A nanobody against bacterial dihydrofolate reductase

The surface this nanobody covers is built from a short strand, the loops at either end of it and neighbouring helices, and it is largely nonpolar, with a few charged and polar groups. It belongs to a dihydrofolate reductase from the candidate phyla of bacteria. All structures and outcomes here are computed, and none comes from a measurement.

The target sequence is: MEQGMSSFICFIDAQWRIMTQGVLNAYFPEDLKTLRSNNRGRVLVLDVKTYSMLGSQIPKEITEVVILPEGFGNAAVYPAVDNLFNQDRDLFFIGDMLLYNAVVASIDRLYITQVDCQVDGMIKDSDSIFPEGELEQWECVSSSQYSESKGCSYPYSCREYKKKSL

The starting nanobody is: QVQLVETGGGSVQAGDSLTLSCAASERTSSFYFLGWYRQVPGKEREPVAALLPEGDFRNYADSVEGRFTISRDNAKNTMYLRMSSLKPEDTAVYYCAAIKREGPNSPALYWGQGTQVTVSS

Numbering runs sequentially along each chain and follows no antibody scheme. The target's strand spans Glu64 to Leu68, followed by a loop from Pro69 to Phe72; Tyr51, Pro79 and Ala80 lie in helices. Each step mutates the nanobody and is compared with the running best, initially the starting design, which has no reliable predicted placement on the target.

Step 1. Here's the takeaway for P104R: predicted binding holds steady. The arginine, in CDR3, rests against target Lys60, but the proline has no dependable pose to compare it with. The starting design remains the running best.

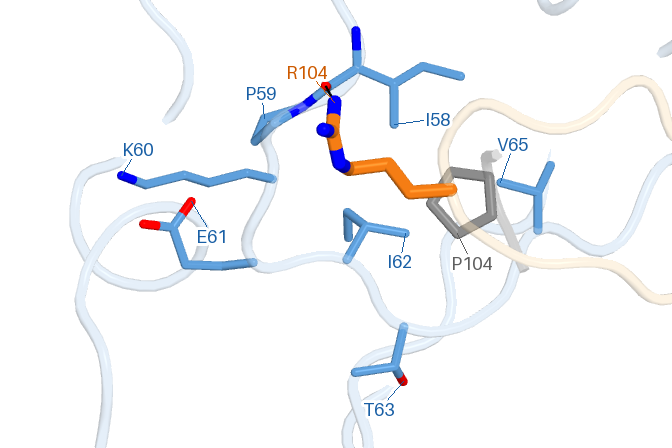
P104R near target Ile58, Lys60 and Ile62, with the old side chain gray, the new one orange and target residues blue. Here and below, any dashes link polar atoms that lie close in one sampled model; only those that persist from model to model count as bonds in the text.

Step 2. The model suggests that E102P leaves affinity about where it was. Proline removes a charge and restricts the CDR3 backbone, yet the nanobody's placement is uncertain both before and after. The mutation is set aside.

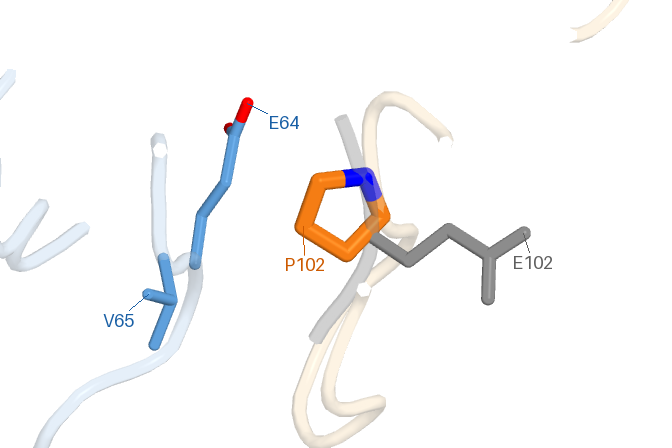
E102P beside target Glu64 and Val65.

Step 3. When G103K/L109Y is modelled, the complex is stabilized, and a defined pose emerges. In CDR3, Lys103 only grazes target Tyr51, Thr63 and Val65, while Tyr109 packs against target Val48 and hydrogen-bonds to the backbone of Glu70. Because the mutations arrive together, neither can take the credit alone. Both enter the running best.

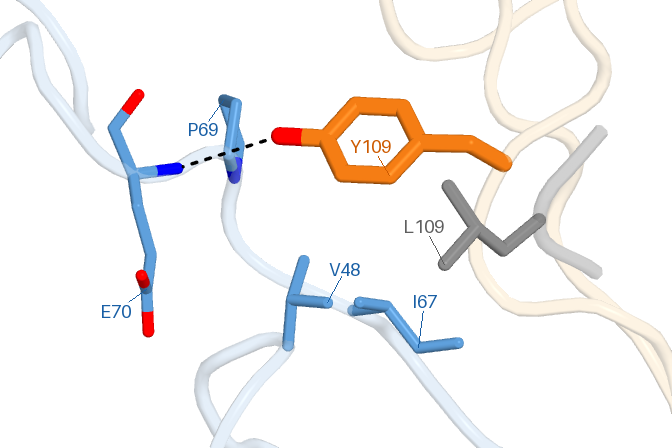
L109Y among target Val48, Ile67, Pro69 and Glu70.

Step 4. For R101L, the takeaway is that predicted binding deteriorates sharply. Arg101 in CDR3 lies along target Glu64 and Val66 and forms a salt bridge with the glutamate. Leucine offers hydrocarbon without charge or hydrogen bonds, which may be why the pose becomes uncertain. Arginine stays.

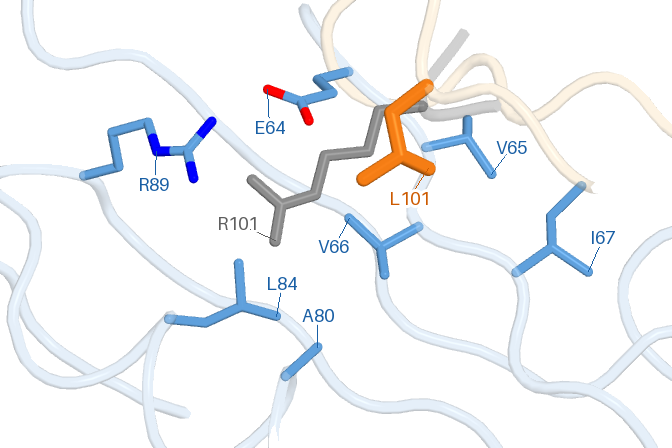
R101L, laid onto the earlier design's pose, near target Glu64, Val66 and Arg89.

Step 5. The model puts affinity far lower with F33Y. Phe33 in CDR1 nestles against target Pro69 and Phe72, and with tyrosine no reliable pose is found. The only addition is a hydroxyl, so this nonpolar contact probably cannot accommodate extra length or polarity. Phenylalanine is kept.

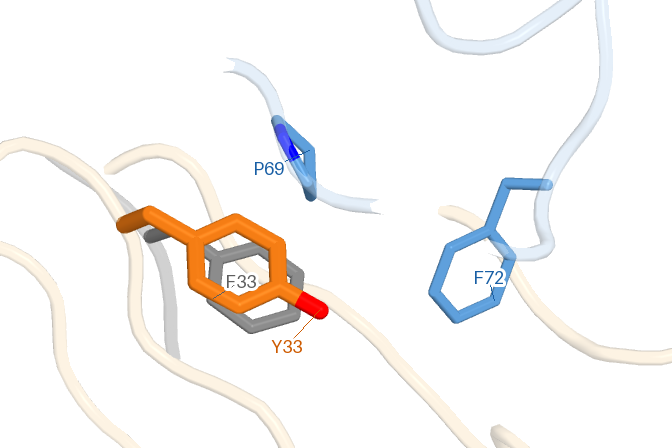
F33Y next to target Pro69 and Phe72.

Step 6. When Y109F is modelled, the complex is destabilized. The nanobody's Tyr109 touches target Val48 and bonds to the Glu70 backbone; the phenylalanine variant has no settled placement. A ring here may need the hydroxyl to anchor it. The mutation is dropped.

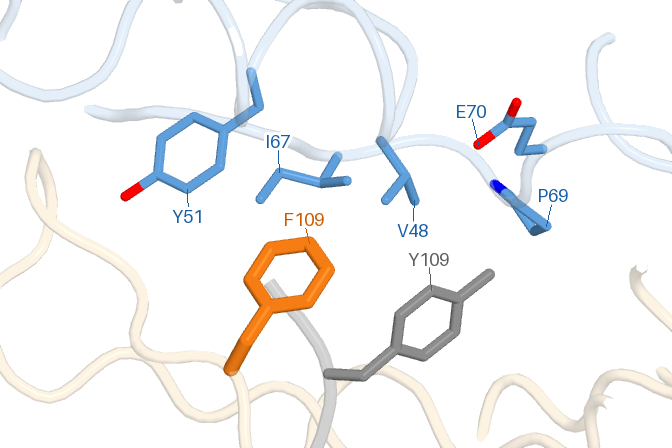
Y109F near target Val48, Pro69 and Glu70.

Step 7. Here's the takeaway for F33P: predicted binding falls steeply. The CDR1 ring that meets target Pro69 and Phe72 is gone, and so is any dependable pose. Proline has less reach and constrains the backbone. Together with step 5, this suggests a close fit for phenylalanine, which stays.

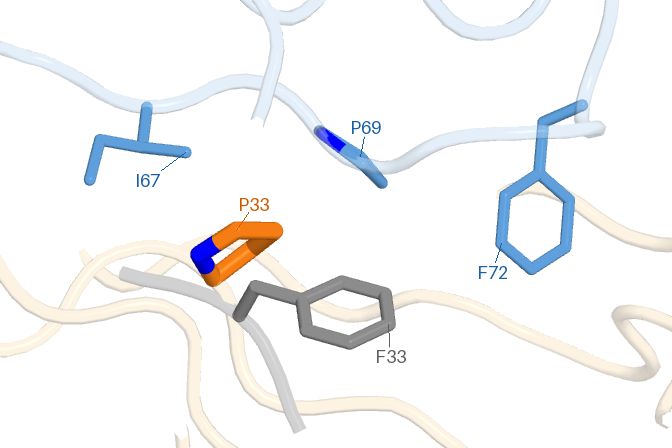
F33P near target Ile67, Pro69 and Phe72.

Step 8. The model suggests that S106M/Y109A leaves affinity much lower than before. In the running best, CDR3 Ser106 hydrogen-bonds through its backbone to target Tyr51, and Tyr109 contacts target Val48 and Glu70. The variant cannot be placed with confidence, and either mutation could be responsible. Neither is kept.

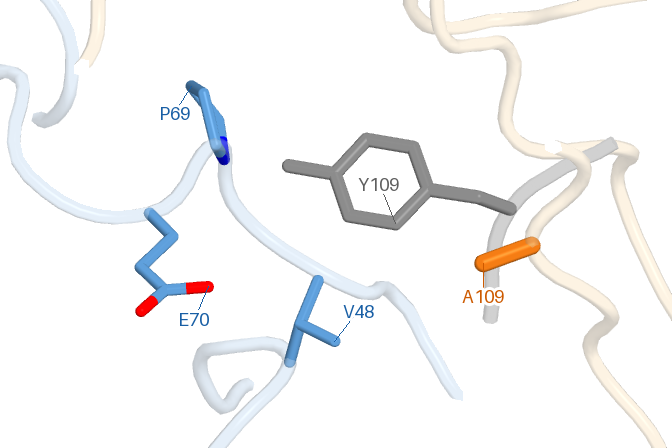
Y109A near target Val48, Pro69 and Glu70.

Step 9. With L52F, the modelled complex is stabilized. Leu52 in CDR2 reaches only target Pro79, whereas phenylalanine also meets Pro69 and Ala80. The broad, flat ring plausibly fills the nonpolar space between loop and helix more completely. Phe52 joins the running best.

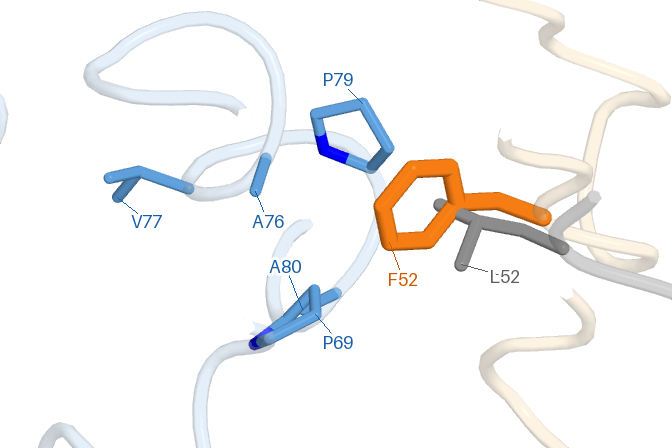
L52F among target Pro69, Pro79 and Ala80.

Step 10. The takeaway for P104R on this new background is that predicted binding holds steady. The nanobody's proline sits against target Ile58, Ile62 and Val65; arginine keeps Ile62 and adds Lys60. Elsewhere in CDR3, Ser106 loses its bond to target Tyr51, and Ala108 leaves Tyr51 and Ile67. The contacts do not explain why these losses cost so little. Proline stays.

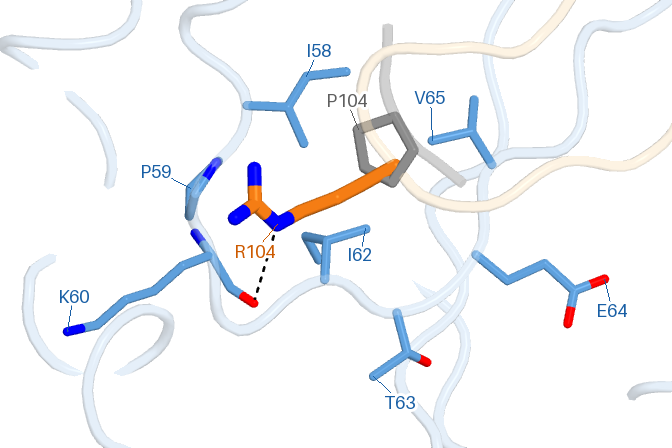
P104R among target Ile58, Lys60, Ile62 and Val65.

Step 11. The model suggests that A50R/Y109S leaves affinity far lower. Ala50 in CDR2 lies against target Phe72, where a long, charged arginine may be hard to fit. Serine also removes the nanobody's ring beside target Val48 and Glu70, so the cause of the now uncertain pose cannot be singled out. Both mutations are discarded.

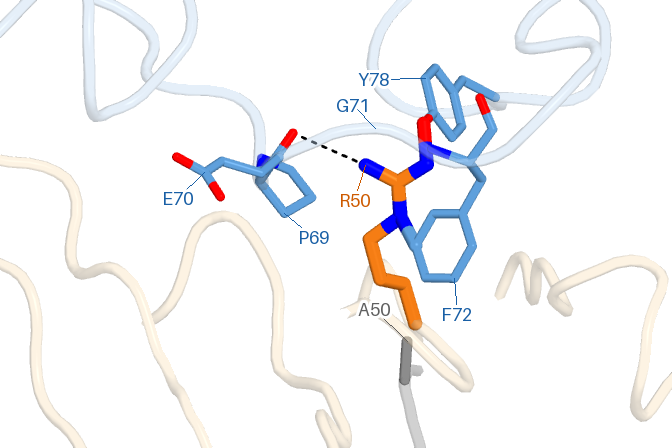
A50R near target Pro69, Gly71 and Phe72.

Step 12. When N59F is modelled, the complex is essentially unaffected. Asn59 in CDR2 just brushes target Phe72, while phenylalanine packs against Ala75, Ala76 and Pro79. Meanwhile the nanobody's Ile99 loses target Ile67, and its Arg101 moves away from the like charge of target Arg89. Gains and losses may cancel, and asparagine stays.

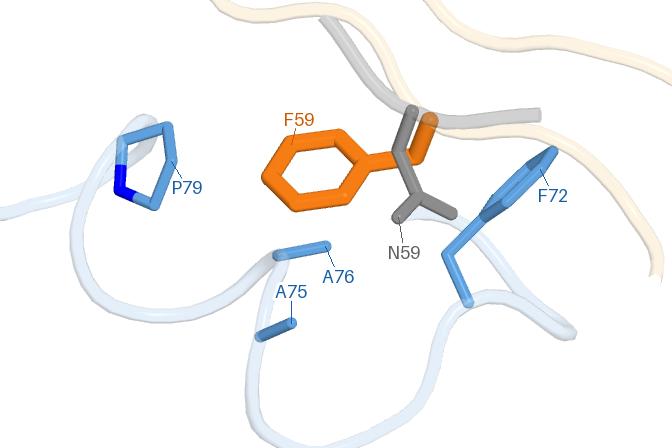
N59F near target Phe72, Ala75, Ala76 and Pro79.

Step 13. Here's the takeaway for F52D/A108M: predicted binding deteriorates badly. The nanobody's Phe52 covers target Pro69, Pro79 and Ala80, and its Ala108 touches target Tyr51 and Ile67. Neither replacement holds a lasting contact, and new contacts elsewhere do not compensate. Aspartate is a poor chemical match for a nonpolar patch, though methionine may share the blame. Neither is kept.

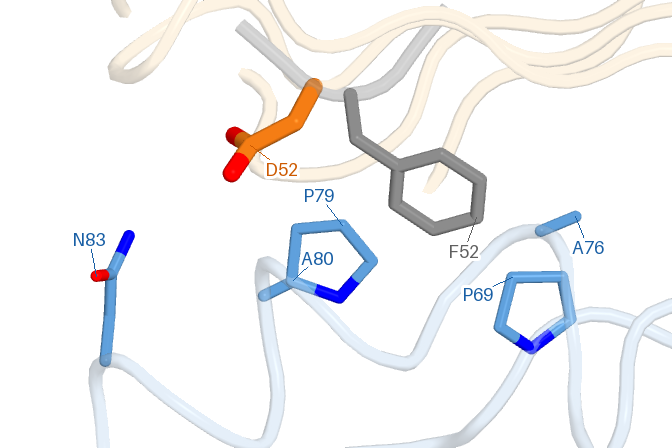
F52D near target Pro69, Pro79 and Ala80.

Step 14. According to the model, Y32V/S106P leaves affinity much lower. Tyr32 in CDR1 packs against target Val66 and Ala80, and the nanobody's Ser106 backbone bonds to target Tyr51. Valine shortens the first side chain, while proline removes the second residue's backbone NH. Either could account for the lack of a reliable pose, and both are dropped.

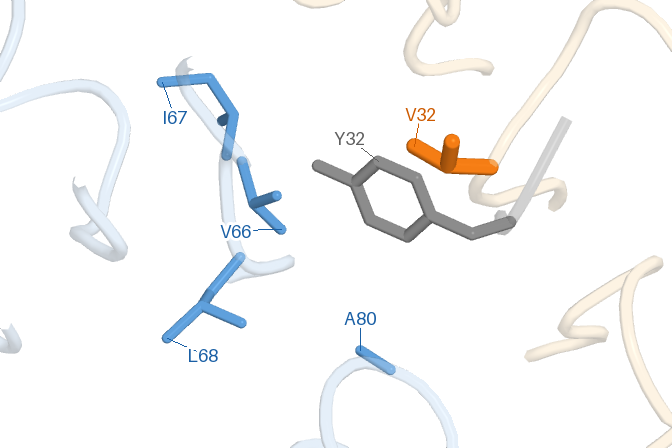
Y32V near target Val66, Leu68 and Ala80.

Step 15. When R101S is modelled, the complex is destabilized. The nanobody's serine still touches and hydrogen-bonds to target Glu64, but gives up the salt bridge and Val66. Its Ile99 and Ala108 also lose their packing on target Ile67, and Ala108 leaves Tyr51. Relief from the like charge of target Arg89 is apparently too little compensation, so arginine stays.

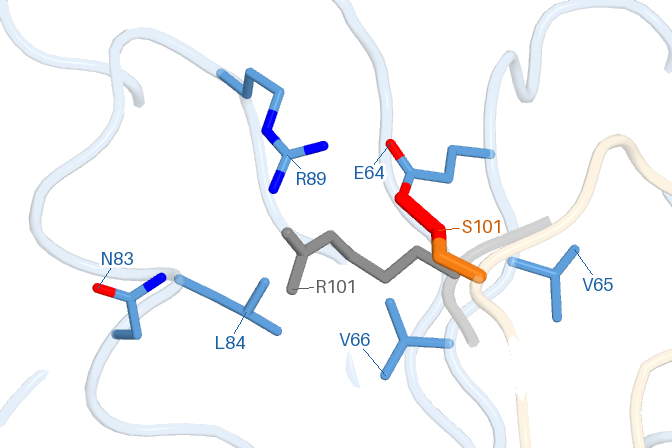
R101S near target Glu64, Val66 and Arg89.

Step 16. Here's the takeaway for Y109G: predicted binding improves. The nanobody gives up tyrosine's contacts with target Val48 and Glu70, and glycine makes no steady ones. Framework Tyr37 now packs against target Glu70, while CDR3 Ile99 and Ala108 leave target Ile67. The contacts do not fully explain the gain. Perhaps glycine lets the loop settle differently, whereas the phenylalanine of step 6 keeps the bulk without the anchor. Gly109 is carried forward.

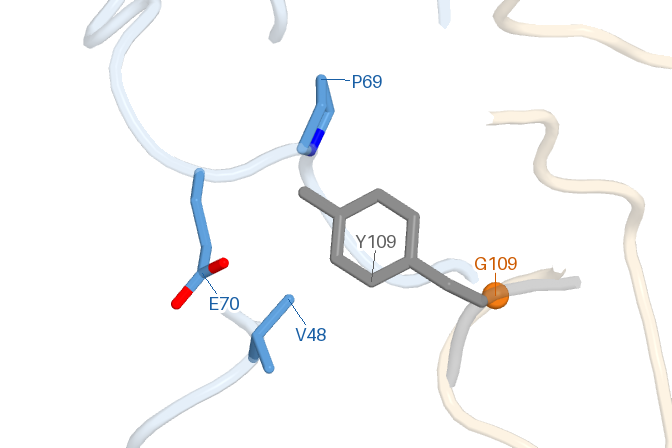
Y109G near target Val48, Pro69 and Glu70.

Step 17. The model suggests that R101K/S106R leaves affinity far lower. The nanobody's Arg101 now packs against target Glu64, Val66 and Leu84 and hydrogen-bonds to Asn83 and the Ala80 backbone. Lysine retains only the packing on Glu64 and Val66, and sits near target Arg89. The nanobody's Arg106 preserves the backbone bond to target Tyr51. The lost hydrogen bonds are a plausible cause, but the two mutations are not tested separately. Neither is kept.

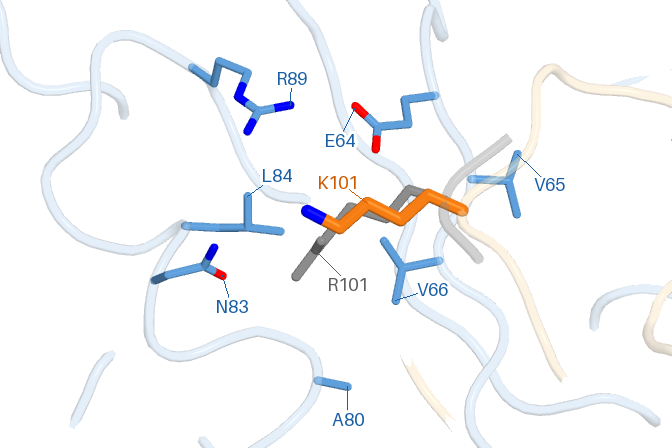
R101K among target Glu64, Val66, Ala80, Asn83 and Arg89.

Step 18. When Y32F is modelled, the complex is about as stable as before. The CDR1 ring keeps target Val66 and Ala80, trading a hydrogen bond to the Ile67 backbone for packing on Leu68. Other contacts shift in both directions. The hydroxyl appears dispensable, but removing it brings no clear gain, so tyrosine stays.

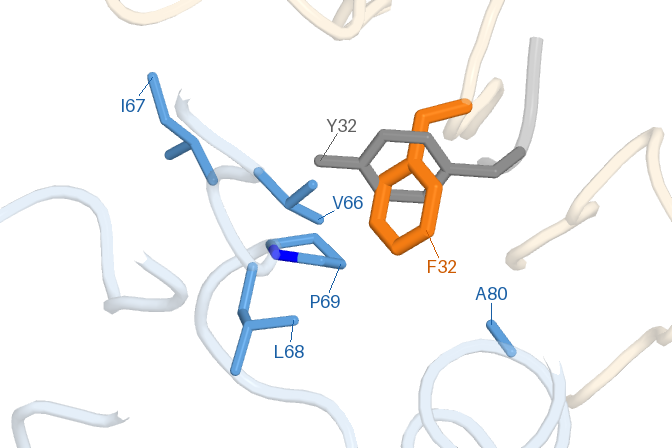
Y32F among target Val66, Ile67, Leu68 and Ala80.

The best design overall comes from step 16 and differs from the start by L52F/G103K/L109G. Its predicted binding is far better than the starting design's, although the modelled interface is only moderately certain.

Its sequence is: QVQLVETGGGSVQAGDSLTLSCAASERTSSFYFLGWYRQVPGKEREPVAALFPEGDFRNYADSVEGRFTISRDNAKNTMYLRMSSLKPEDTAVYYCAAIKREKPNSPAGYWGQGTQVTVSS

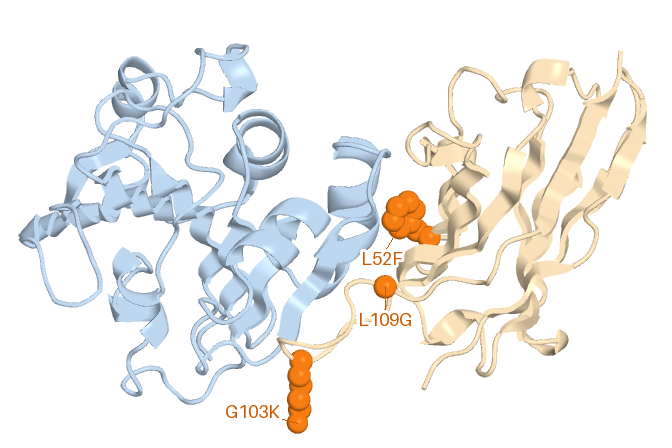
The whole final complex, with the target pale blue, the nanobody pale orange and side chains that differ from the start as orange spheres.

The predictions favor a binder that covers the target's nonpolar patch at Pro69, Phe72 and Pro79 with well-fitted rings. That means phenylalanine at nanobody positions 33 and 52, with a small alanine at 50 also touching the patch. At nanobody position 32, either tyrosine or phenylalanine serves against target Val66 and Ala80.

They also favor arginine at nanobody position 101, long enough to lie across target Glu64 and Val66 while hydrogen-bonding to Ala80 and Asn83. The CDR3 backbone adds bonds from Glu102 to target Val65 and from Asn105 and Ser106 to target Tyr51. At nanobody position 109, glycine fares best, with framework Tyr37 bonding to the backbone of target Glu70.

The changes to avoid in the nanobody are tyrosine or proline at 33, leucine or serine at 101, and phenylalanine at 109. Charges at 50 or 52, lysine at 101 and replacements at 106 are suspect too, though each appears only alongside another mutation. Extra packing at 59 or an arginine at 104 brings no predicted benefit.